Interviewer: The target is the flagellar assembly factor FliW from Myxococcota: MIRIKSTRFGDVEVADEAVIEFDQGVFGFPREKEFVLLEHPDSDDFGYLQSTRTSWLAFPVMDATLLAPAYPVPSPSVIAEAAGLGDEELAMLLILIADAQGSIEVNLLAPLVIDLKTRRGAQVMLDPTRYSARFPLRKGSSSEAAHG

The starting design is a 94-residue minibinder: SLEELEELEEEIEEAFENAEEGEDAEEEMEKLLKKLLELAKNFEGFDEEFSKDFAEDVEEAQERFKKANSPALRLLYILNYFSAFSEYVFERLQ

Structure prediction before any mutation:
């Protein structure tokens, strides 16, 4: 068991096996090499990739399979080769970006890829001519109450 | 201060649109990184460790910007910084 400090979740204890190692960090954060995936308290579809060493650092994420079939994900072997990971039991997470108006966008261009067997991850850049870094998500069915 | 974050968001959105159109936005991206750094240092309620860690990462990104040969990669650095920074700000305002 390891103890993690998070400005969002307070003190959290996780199993040692819950730690995901990003040997190259993520884009912009090359020195952040260890993260855990924490669930969002209000939703099963969203979570946070929380740094184990930097309490303020967490990325909001969602499982890429929730966007199927609108997200044409490359085959596991292509993703694994790009990430430098094995090609069995891969999970793919997408970083979310909330704008000032409360809309949510998803980074389809640079997914987080996690090898569930080795607990190693990487952020990979896909083809920028095919994948948007700011793909809009719809908030819900009510357009009139979108800001209320 | 929230107004400054909203202005930065609009500038980031424009930079992404320009990069997708193939325009050279390197100078605009460096300007955005400097604004992020200034916001991180001047946000009331942020601790010194946050400001130091964030500033060091932004400074490293500026060096990688100069070495990167892809506009998309440069914007991905900014996008990750913005996502992490805005999430931390929204958390602290609740």
């Amino acid at each position: 068991m390891i103890r993690i400090k998070s400005t969002r979740f307070g003190d959290v204890e996780v199993a040692d096996e819950a730690v995901i190692e990003f040997d190259q960090g993520v884009f912009g954060f090359p020195r952040e090499k260890e993260f855990v995936l924490l669930e969002h308290p209000d939703s099963d579809d969203f979570g946070y990739l929380q740094s184990t060493r930097t309490s303020w650092l967490a990325f909001p994420v969602m499982d890429a399979t929730l966007l199927a079939p609108a997200y044409p994900v490359p085959s596991p072997s292509v993703i694994a080769e790009a990430a430098g990971l094995g090609d069995e039991e891969l999970a793919m997470l997408l970083i979310l970006i909330a704008d000032a108006q409360g809309s949510i966008e998803v980074n389809l261009l640079a997914p987080l890829v996690i090898d569930l067997k080795t607990r190693r991850g990487a952020q990979v850049m896909l083809d920028p001519t095919r994948y948007s870094a700011r793909f809009p998500l719809r908030k819900g069915s009510s357009s009139e109450a979108a800001h209320g | 201060s929230l107004e400054e974050l909203e202005e930065l968001e609009e500038e980031i959105e424009e930079a992404f649109e320009n990069a997708e159109e193939g325009e050279d936005a390197e100078e605009e991206m460096e300007k955005l990184l400097k604004k992020l750094l200034e916001l991180a240092k001047n946000f009331e309620g942020f601790d010194e460790e946050f400001s130091k860690d964030f500033a060091e990462d932004v400074e490293e990104a500026q060096e990688r910007f100069k070495k990167a040969n892809s506009p998309a990669l440069r914007l991905l650095y900014i996008l990750n910084y913005f996502s992490a920074f805005s999430e931390y700000v929204f958390e602290r305002l609740q």

Where do they meet?

Designer: Binder helix 4 lies across target F27, G28, F29, F59 and I97, reaching from P128 to T7 and R8. Helix 3 faces target P30, R31, E32 and W56, while helix 1 sits near target D99 and R134. All structures and binding effects here are predictions, not measurements.

Interviewer: Does E60Q+L76R+Y77Q+Y88F improve or worsen binding?

Designer: It worsens predicted binding greatly, leaving no reliable pose. Binder L76 normally nestles among target F27, L109, A110 and M125, and Y77 covers target F27 and G28. Polar replacements plausibly suit that greasy patch poorly, though E60's salt bridge to target R31 is also at stake.

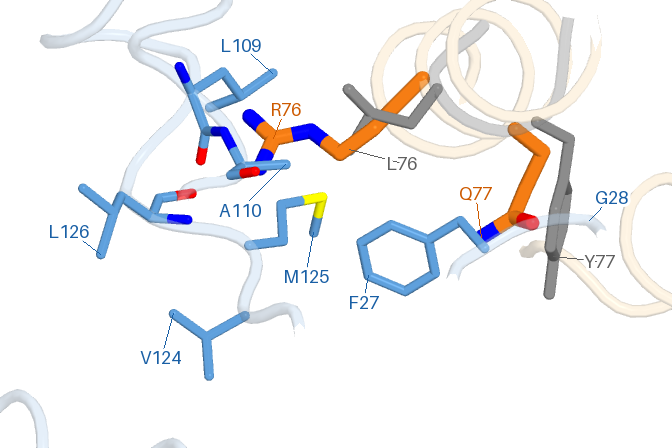
L76R and Y77Q overlaid on the earlier pose near target F27, G28 and M125, with old side chains gray, new ones orange and target residues blue. Throughout, dashed lines are the polar contacts of just the one model drawn; some don't hold up in repeat predictions, and the text doesn't count them.

Interviewer: Relative to the current lead, is E20R+E56R+L73R+L79M tighter or looser?

Designer: Neither; predicted affinity matches. Binder R56 trades a salt bridge with target R31 for like-charge proximity, R73 only grazes target F27, and R20 brushes target R134. M79 keeps target I97 and adds A133 and R134, so gains and losses may cancel.

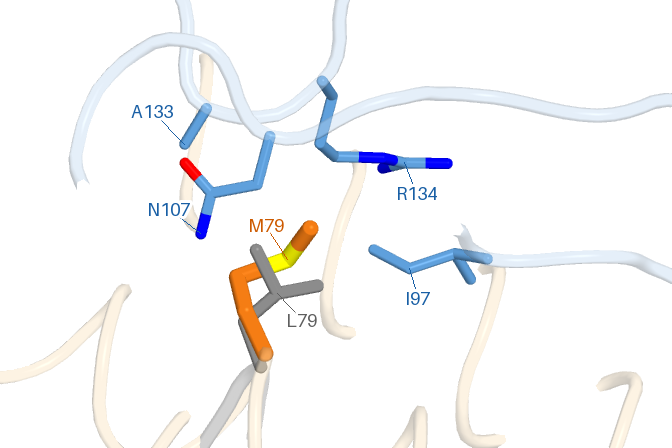
L79M beside target I97, A133 and R134.

Interviewer: Could F54M+E56L+R64H+A72V weaken the interaction?

Designer: Unlikely; it is predicted to stay similar. Binder M54 and H64 preserve contacts with target W56 and P30, and V72 reaches target M125 as well as P128. L56 gives up the bridge to target R31, which again looks dispensable.

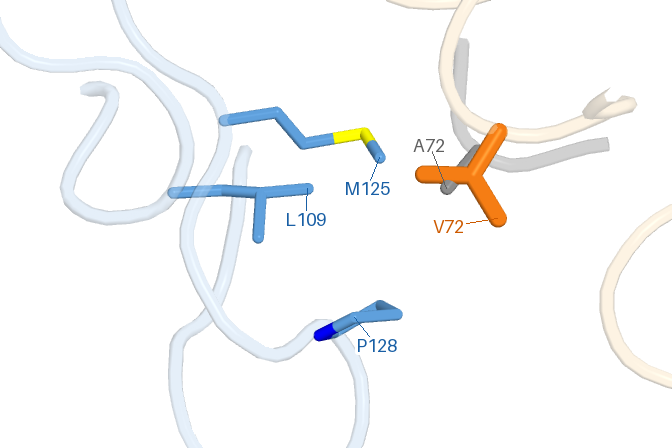
A72V near target M125 and P128.

Interviewer: Is binding better with E9H+E13D+F50G+Y77R?

Designer: No, it is predicted to be far worse, with no dependable pose. Glycine removes binder F50's ring from target W56 and can destabilize a helix, while R77 brings charge toward target F27. E9's hydrogen bond to the target A100 backbone may also go, so I can't single out a cause.

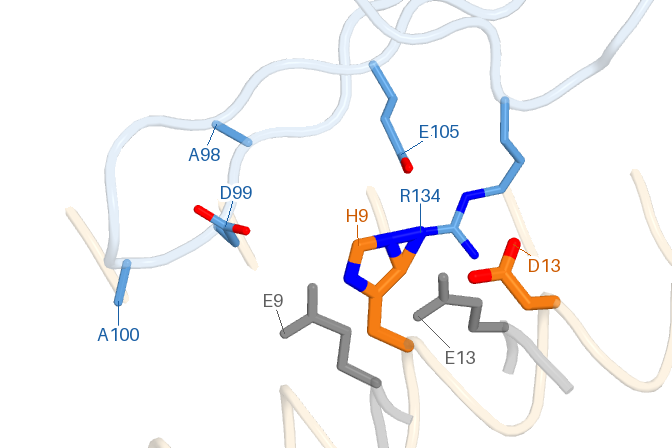
E9H and E13D near target D99, A100 and R134.

Interviewer: Is R64A a help, a hindrance or neither?

Designer: Neither, by prediction. Binder R64 rests against target P30 and alanine loses that contact, suggesting it contributes little.

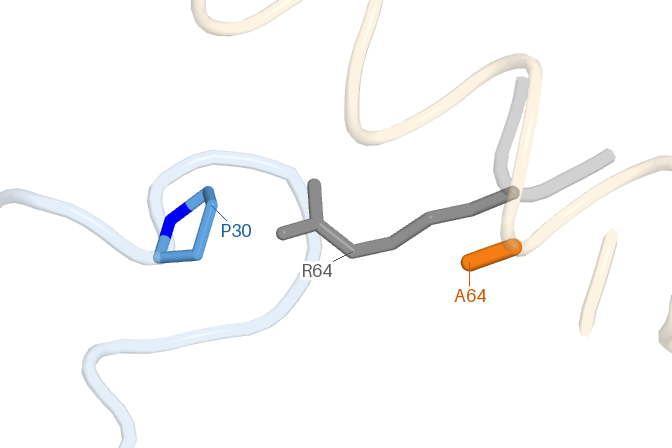
R64A opposite target P30.

Interviewer: Can you tell me whether Y77M+N80I improves binding?

Designer: It sharply worsens predicted binding, and no pose is trustworthy. Binder N80 hydrogen-bonds to target Q123 and the F27 backbone, which an isoleucine side chain cannot do. Position 77 also loses its aromatic ring, so either substitution could be responsible.

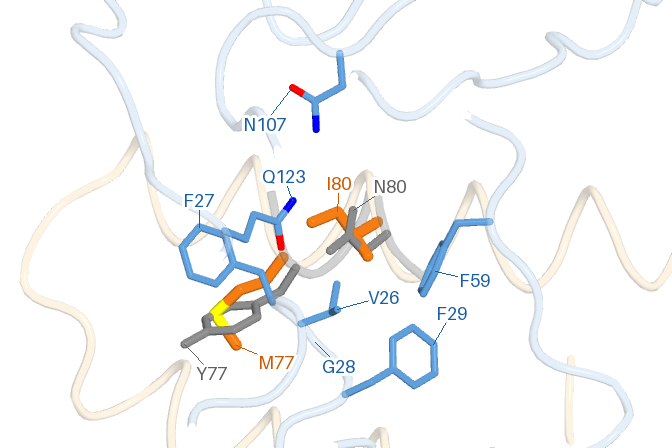
N80I and Y77M near target F27, G28 and Q123.

Interviewer: Is E56R+S70R+L73H+S83Y tighter or looser than the current lead?

Designer: Much looser in the prediction, without a convincing pose. Binder S83 hydrogen-bonds to the target L96 backbone, where tyrosine may be too bulky. E56R has already appeared in a neutral design, but S70R near target M125 and L73H against target F27 remain suspects.

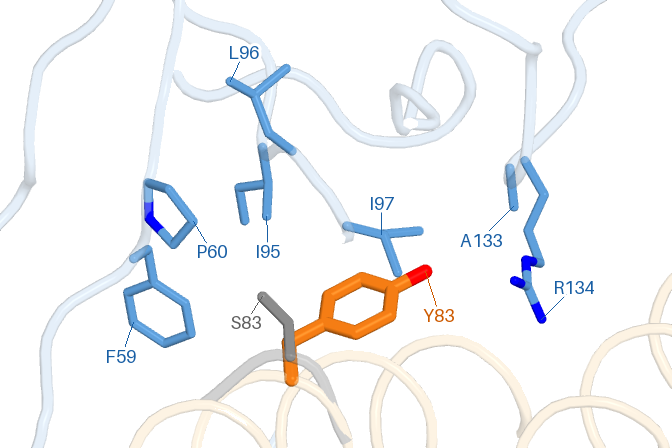
S83Y near target I95, L96 and I97.

Interviewer: Could D57R weaken the interaction?

Designer: Unlikely; it is predicted to strengthen it, and this becomes the current lead. Binder D57 sits near the like-charged target E32. Arginine keeps the contact with target F29, forms a salt bridge with E32 and hydrogen-bonds to T54. I infer that the longer side chain finds partners aspartate misses. Binder D53 also engages target W56, while E56 loses its bridge.

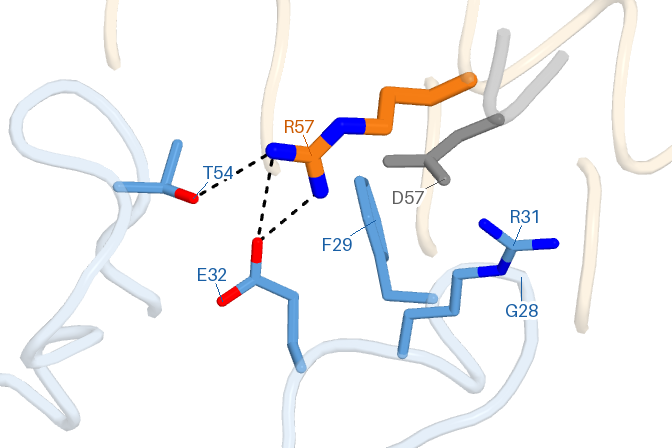
D57R among target F29, E32 and T54.

Interviewer: Does the binder do better with N80E+F82K?

Designer: No, about the same in the model. Binder E80 retains the hydrogen bonds to target Q123 and the F27 backbone, adding one to the G28 backbone. K82 still leans on target I97. Preserving those bonds may be why position 80 accepts glutamate.

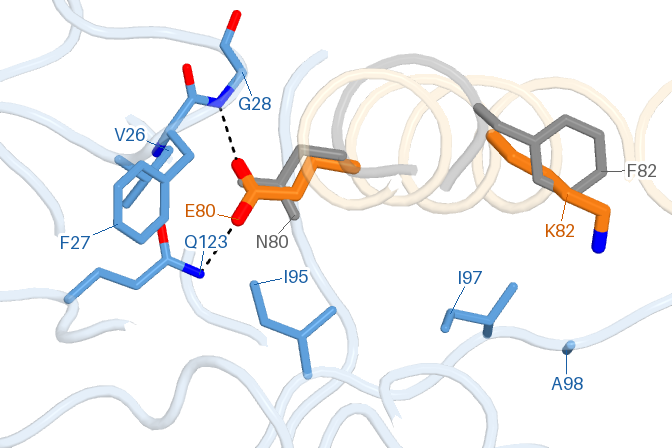
N80E and F82K near target F27, I97 and Q123.

Interviewer: What is your verdict on Y81L+S86R+E87D+E91L?

Designer: A predicted help, and all four carry forward into the current lead. Binder R86 hydrogen-bonds to the target A98 backbone, where serine had no lasting contact. L81 still covers target G28 and F29, and L91 lies against target T7 and R8, though both shed hydrogen bonds. Positions 87 and 91 lose their salt bridges to target R8. Nonpolar packing may compensate, but no single substitution can take the credit.

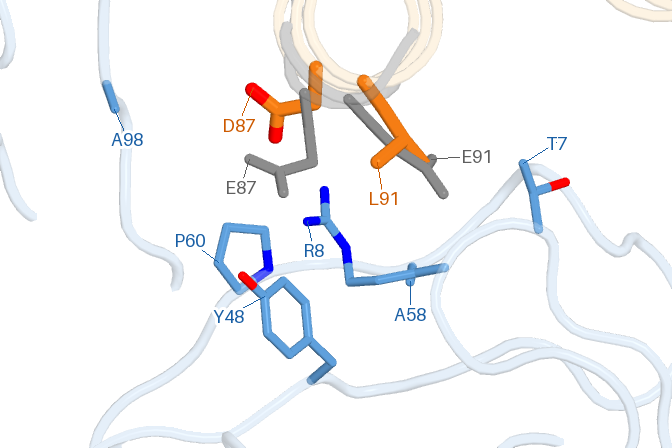
E91L and E87D near target T7, R8 and P60.

Interviewer: Does R86K improve or worsen things?

Designer: Neither; predicted binding looks unchanged. Binder K86 keeps the hydrogen bond to the target A98 backbone, so either long, basic side chain seems to serve. Binder D87 also picks up a bridge to target R8.

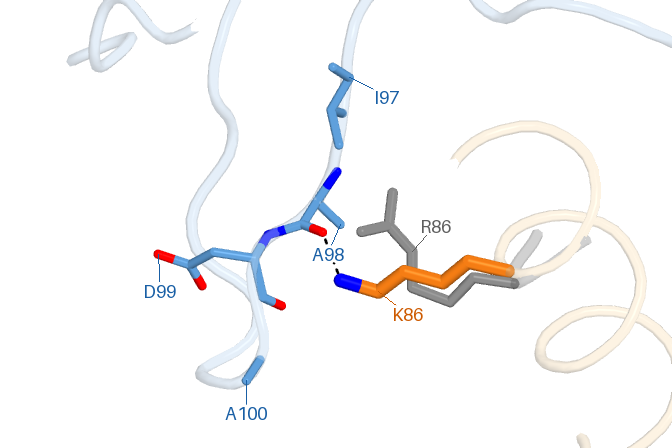
R86K beside target A98.

Interviewer: Against the current lead, is R57E+Y77F tighter or looser?

Designer: Neither; computed affinity is comparable. Binder F77 covers target F27 and G28 as tyrosine does, so the hydroxyl looks optional. E57 sits near the like-charged target E32, but bridges to target R31 and still touches F29 and W56. That suggests reaching a partner matters more here than positive charge itself.

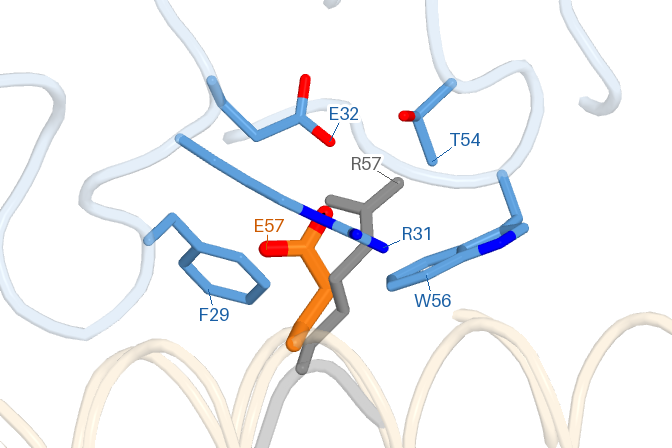
R57E near target R31, E32 and W56.

Interviewer: Could R64E weaken the interaction?

Designer: Unlikely; predicted binding stays similar. Binder E64 rests on target P30 just as arginine does, so this spot appears indifferent to charge.

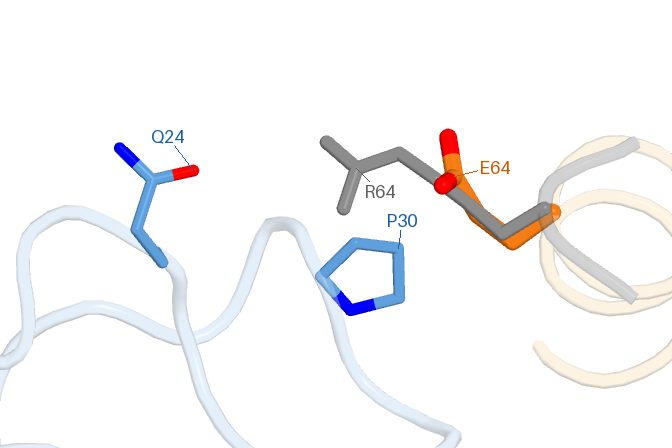
R64E near target Q24 and P30.

Interviewer: Is binding better with L79M alone?

Designer: No, it is predicted to be about the same. Binder position 79 keeps target I97 and exchanges target R134 for N107. Either flexible, nonpolar side chain apparently fits.

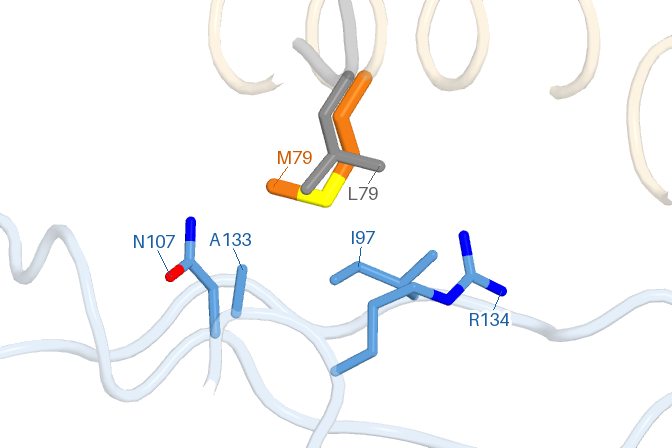
L79M near target I97, N107 and R134.

Interviewer: Is L91G a help or a hindrance?

Designer: A hindrance, by prediction. Binder L91 lies against target T7 and R8, and glycine leaves no stable contact there. The lost packing probably matters, and glycine may also fray the helix end.

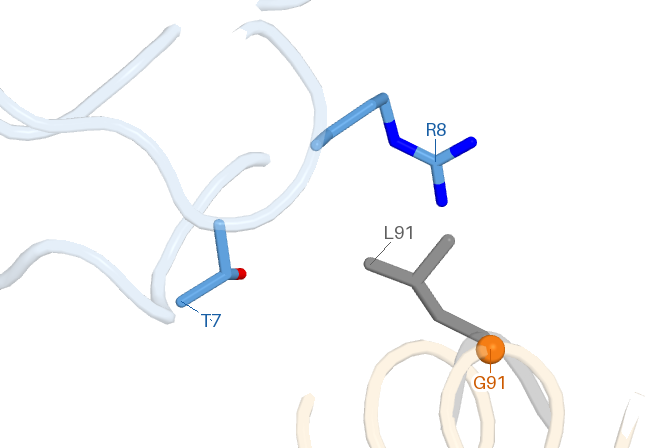
L91G opposite target T7 and R8.

Interviewer: Does R64A improve or worsen the current lead?

Designer: Neither; it is again predicted to be neutral. Binder position 64 lets go of target P30 at no evident cost.

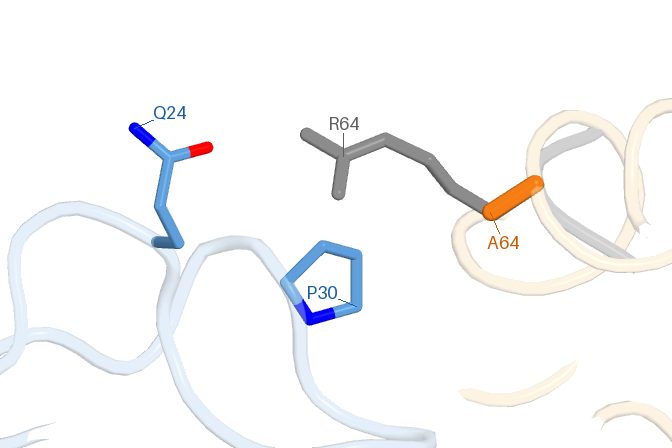
R64A near target Q24 and P30.

Interviewer: Is E60D+A72V a tighter or a looser binder?

Designer: Tighter in the prediction, so it becomes the current lead. Binder D60 keeps the bridge to target R31, V72 stays on target P128, and R64 gains hydrogen bonds to target Q24. A snugger fit is possible, but these contacts don't clearly explain the gain, and A72V was earlier part of a neutral design.

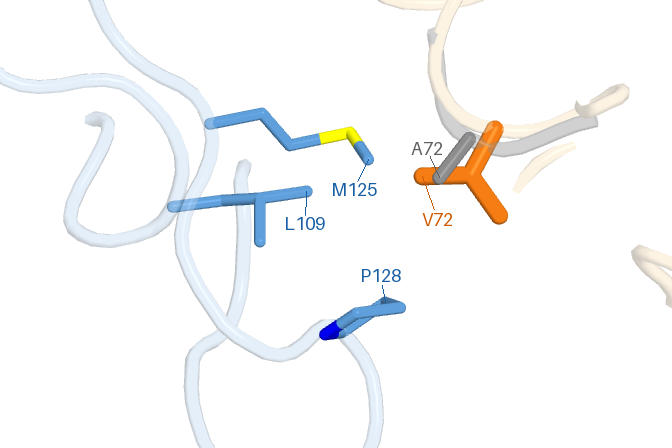
A72V near target L109, M125 and P128.

Interviewer: Could E9K+L76E+R86Y+D87E weaken the interaction?

Designer: Yes, it is predicted to weaken it. Binder E76 hydrogen-bonds to target N107, but loses M125 and puts a charge among F27, L109 and A110. Y86 drops the bond to the target A98 backbone. K9 switches its salt bridge from target R134 to E105, and E87 bridges to target R8. I suspect the charge at 76, though it isn't tested alone.

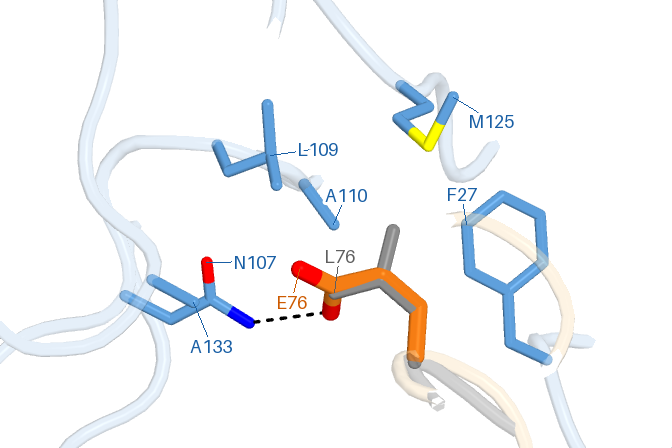
L76E among target F27, N107, L109 and A110.

Interviewer: Which design is best overall?

Designer: The one carrying D57R+E60D+A72V+Y81L+S86R+E87D+E91L. It is predicted to bind far better than the start, with a confidently modelled interface: SLEELEELEEEIEEAFENAEEGEDAEEEMEKLLKKLLELAKNFEGFDEEFSKDFAERVEDAQERFKKANSPVLRLLYILNLFSAFRDYVFLRLQ

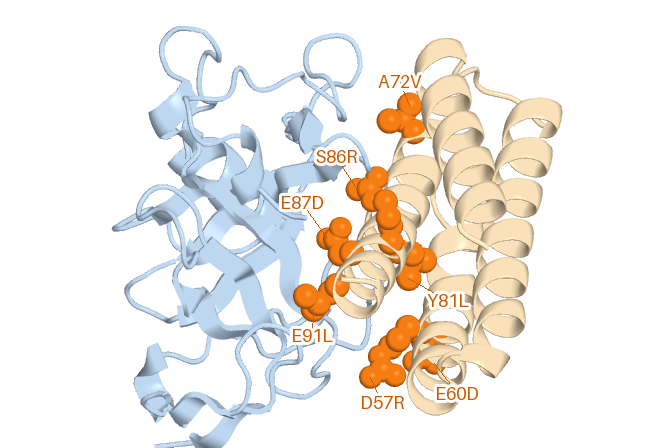
The final complex, with the target pale blue, the binder pale orange and side chains that differ from the start as orange spheres.

Interviewer: What does this target want from a binder?

Designer: The predictions favor a largely nonpolar helix 4 face: leucine at binder 76 and an aromatic at 77 over target F27, leucine or methionine at 79 against target I97, and leucine at 81 over target F29. Binder 80 seems to need hydrogen bonding, from asparagine or glutamate. Several of these preferences are inferred from grouped substitutions.

Around that core, they favor a long charged side chain at binder 57, with arginine reaching target E32, and aspartate at 60 beside target R31. Valine at 72, arginine or lysine at 86 and leucine at 91 complete the pattern, while 64 is permissive.

They disfavor glycine at binder 91. Less certainly, they argue against charge at 76, nonaromatic residues at 77, isoleucine at 80, a bulky ring at 83 and stripping F50 away from target W56.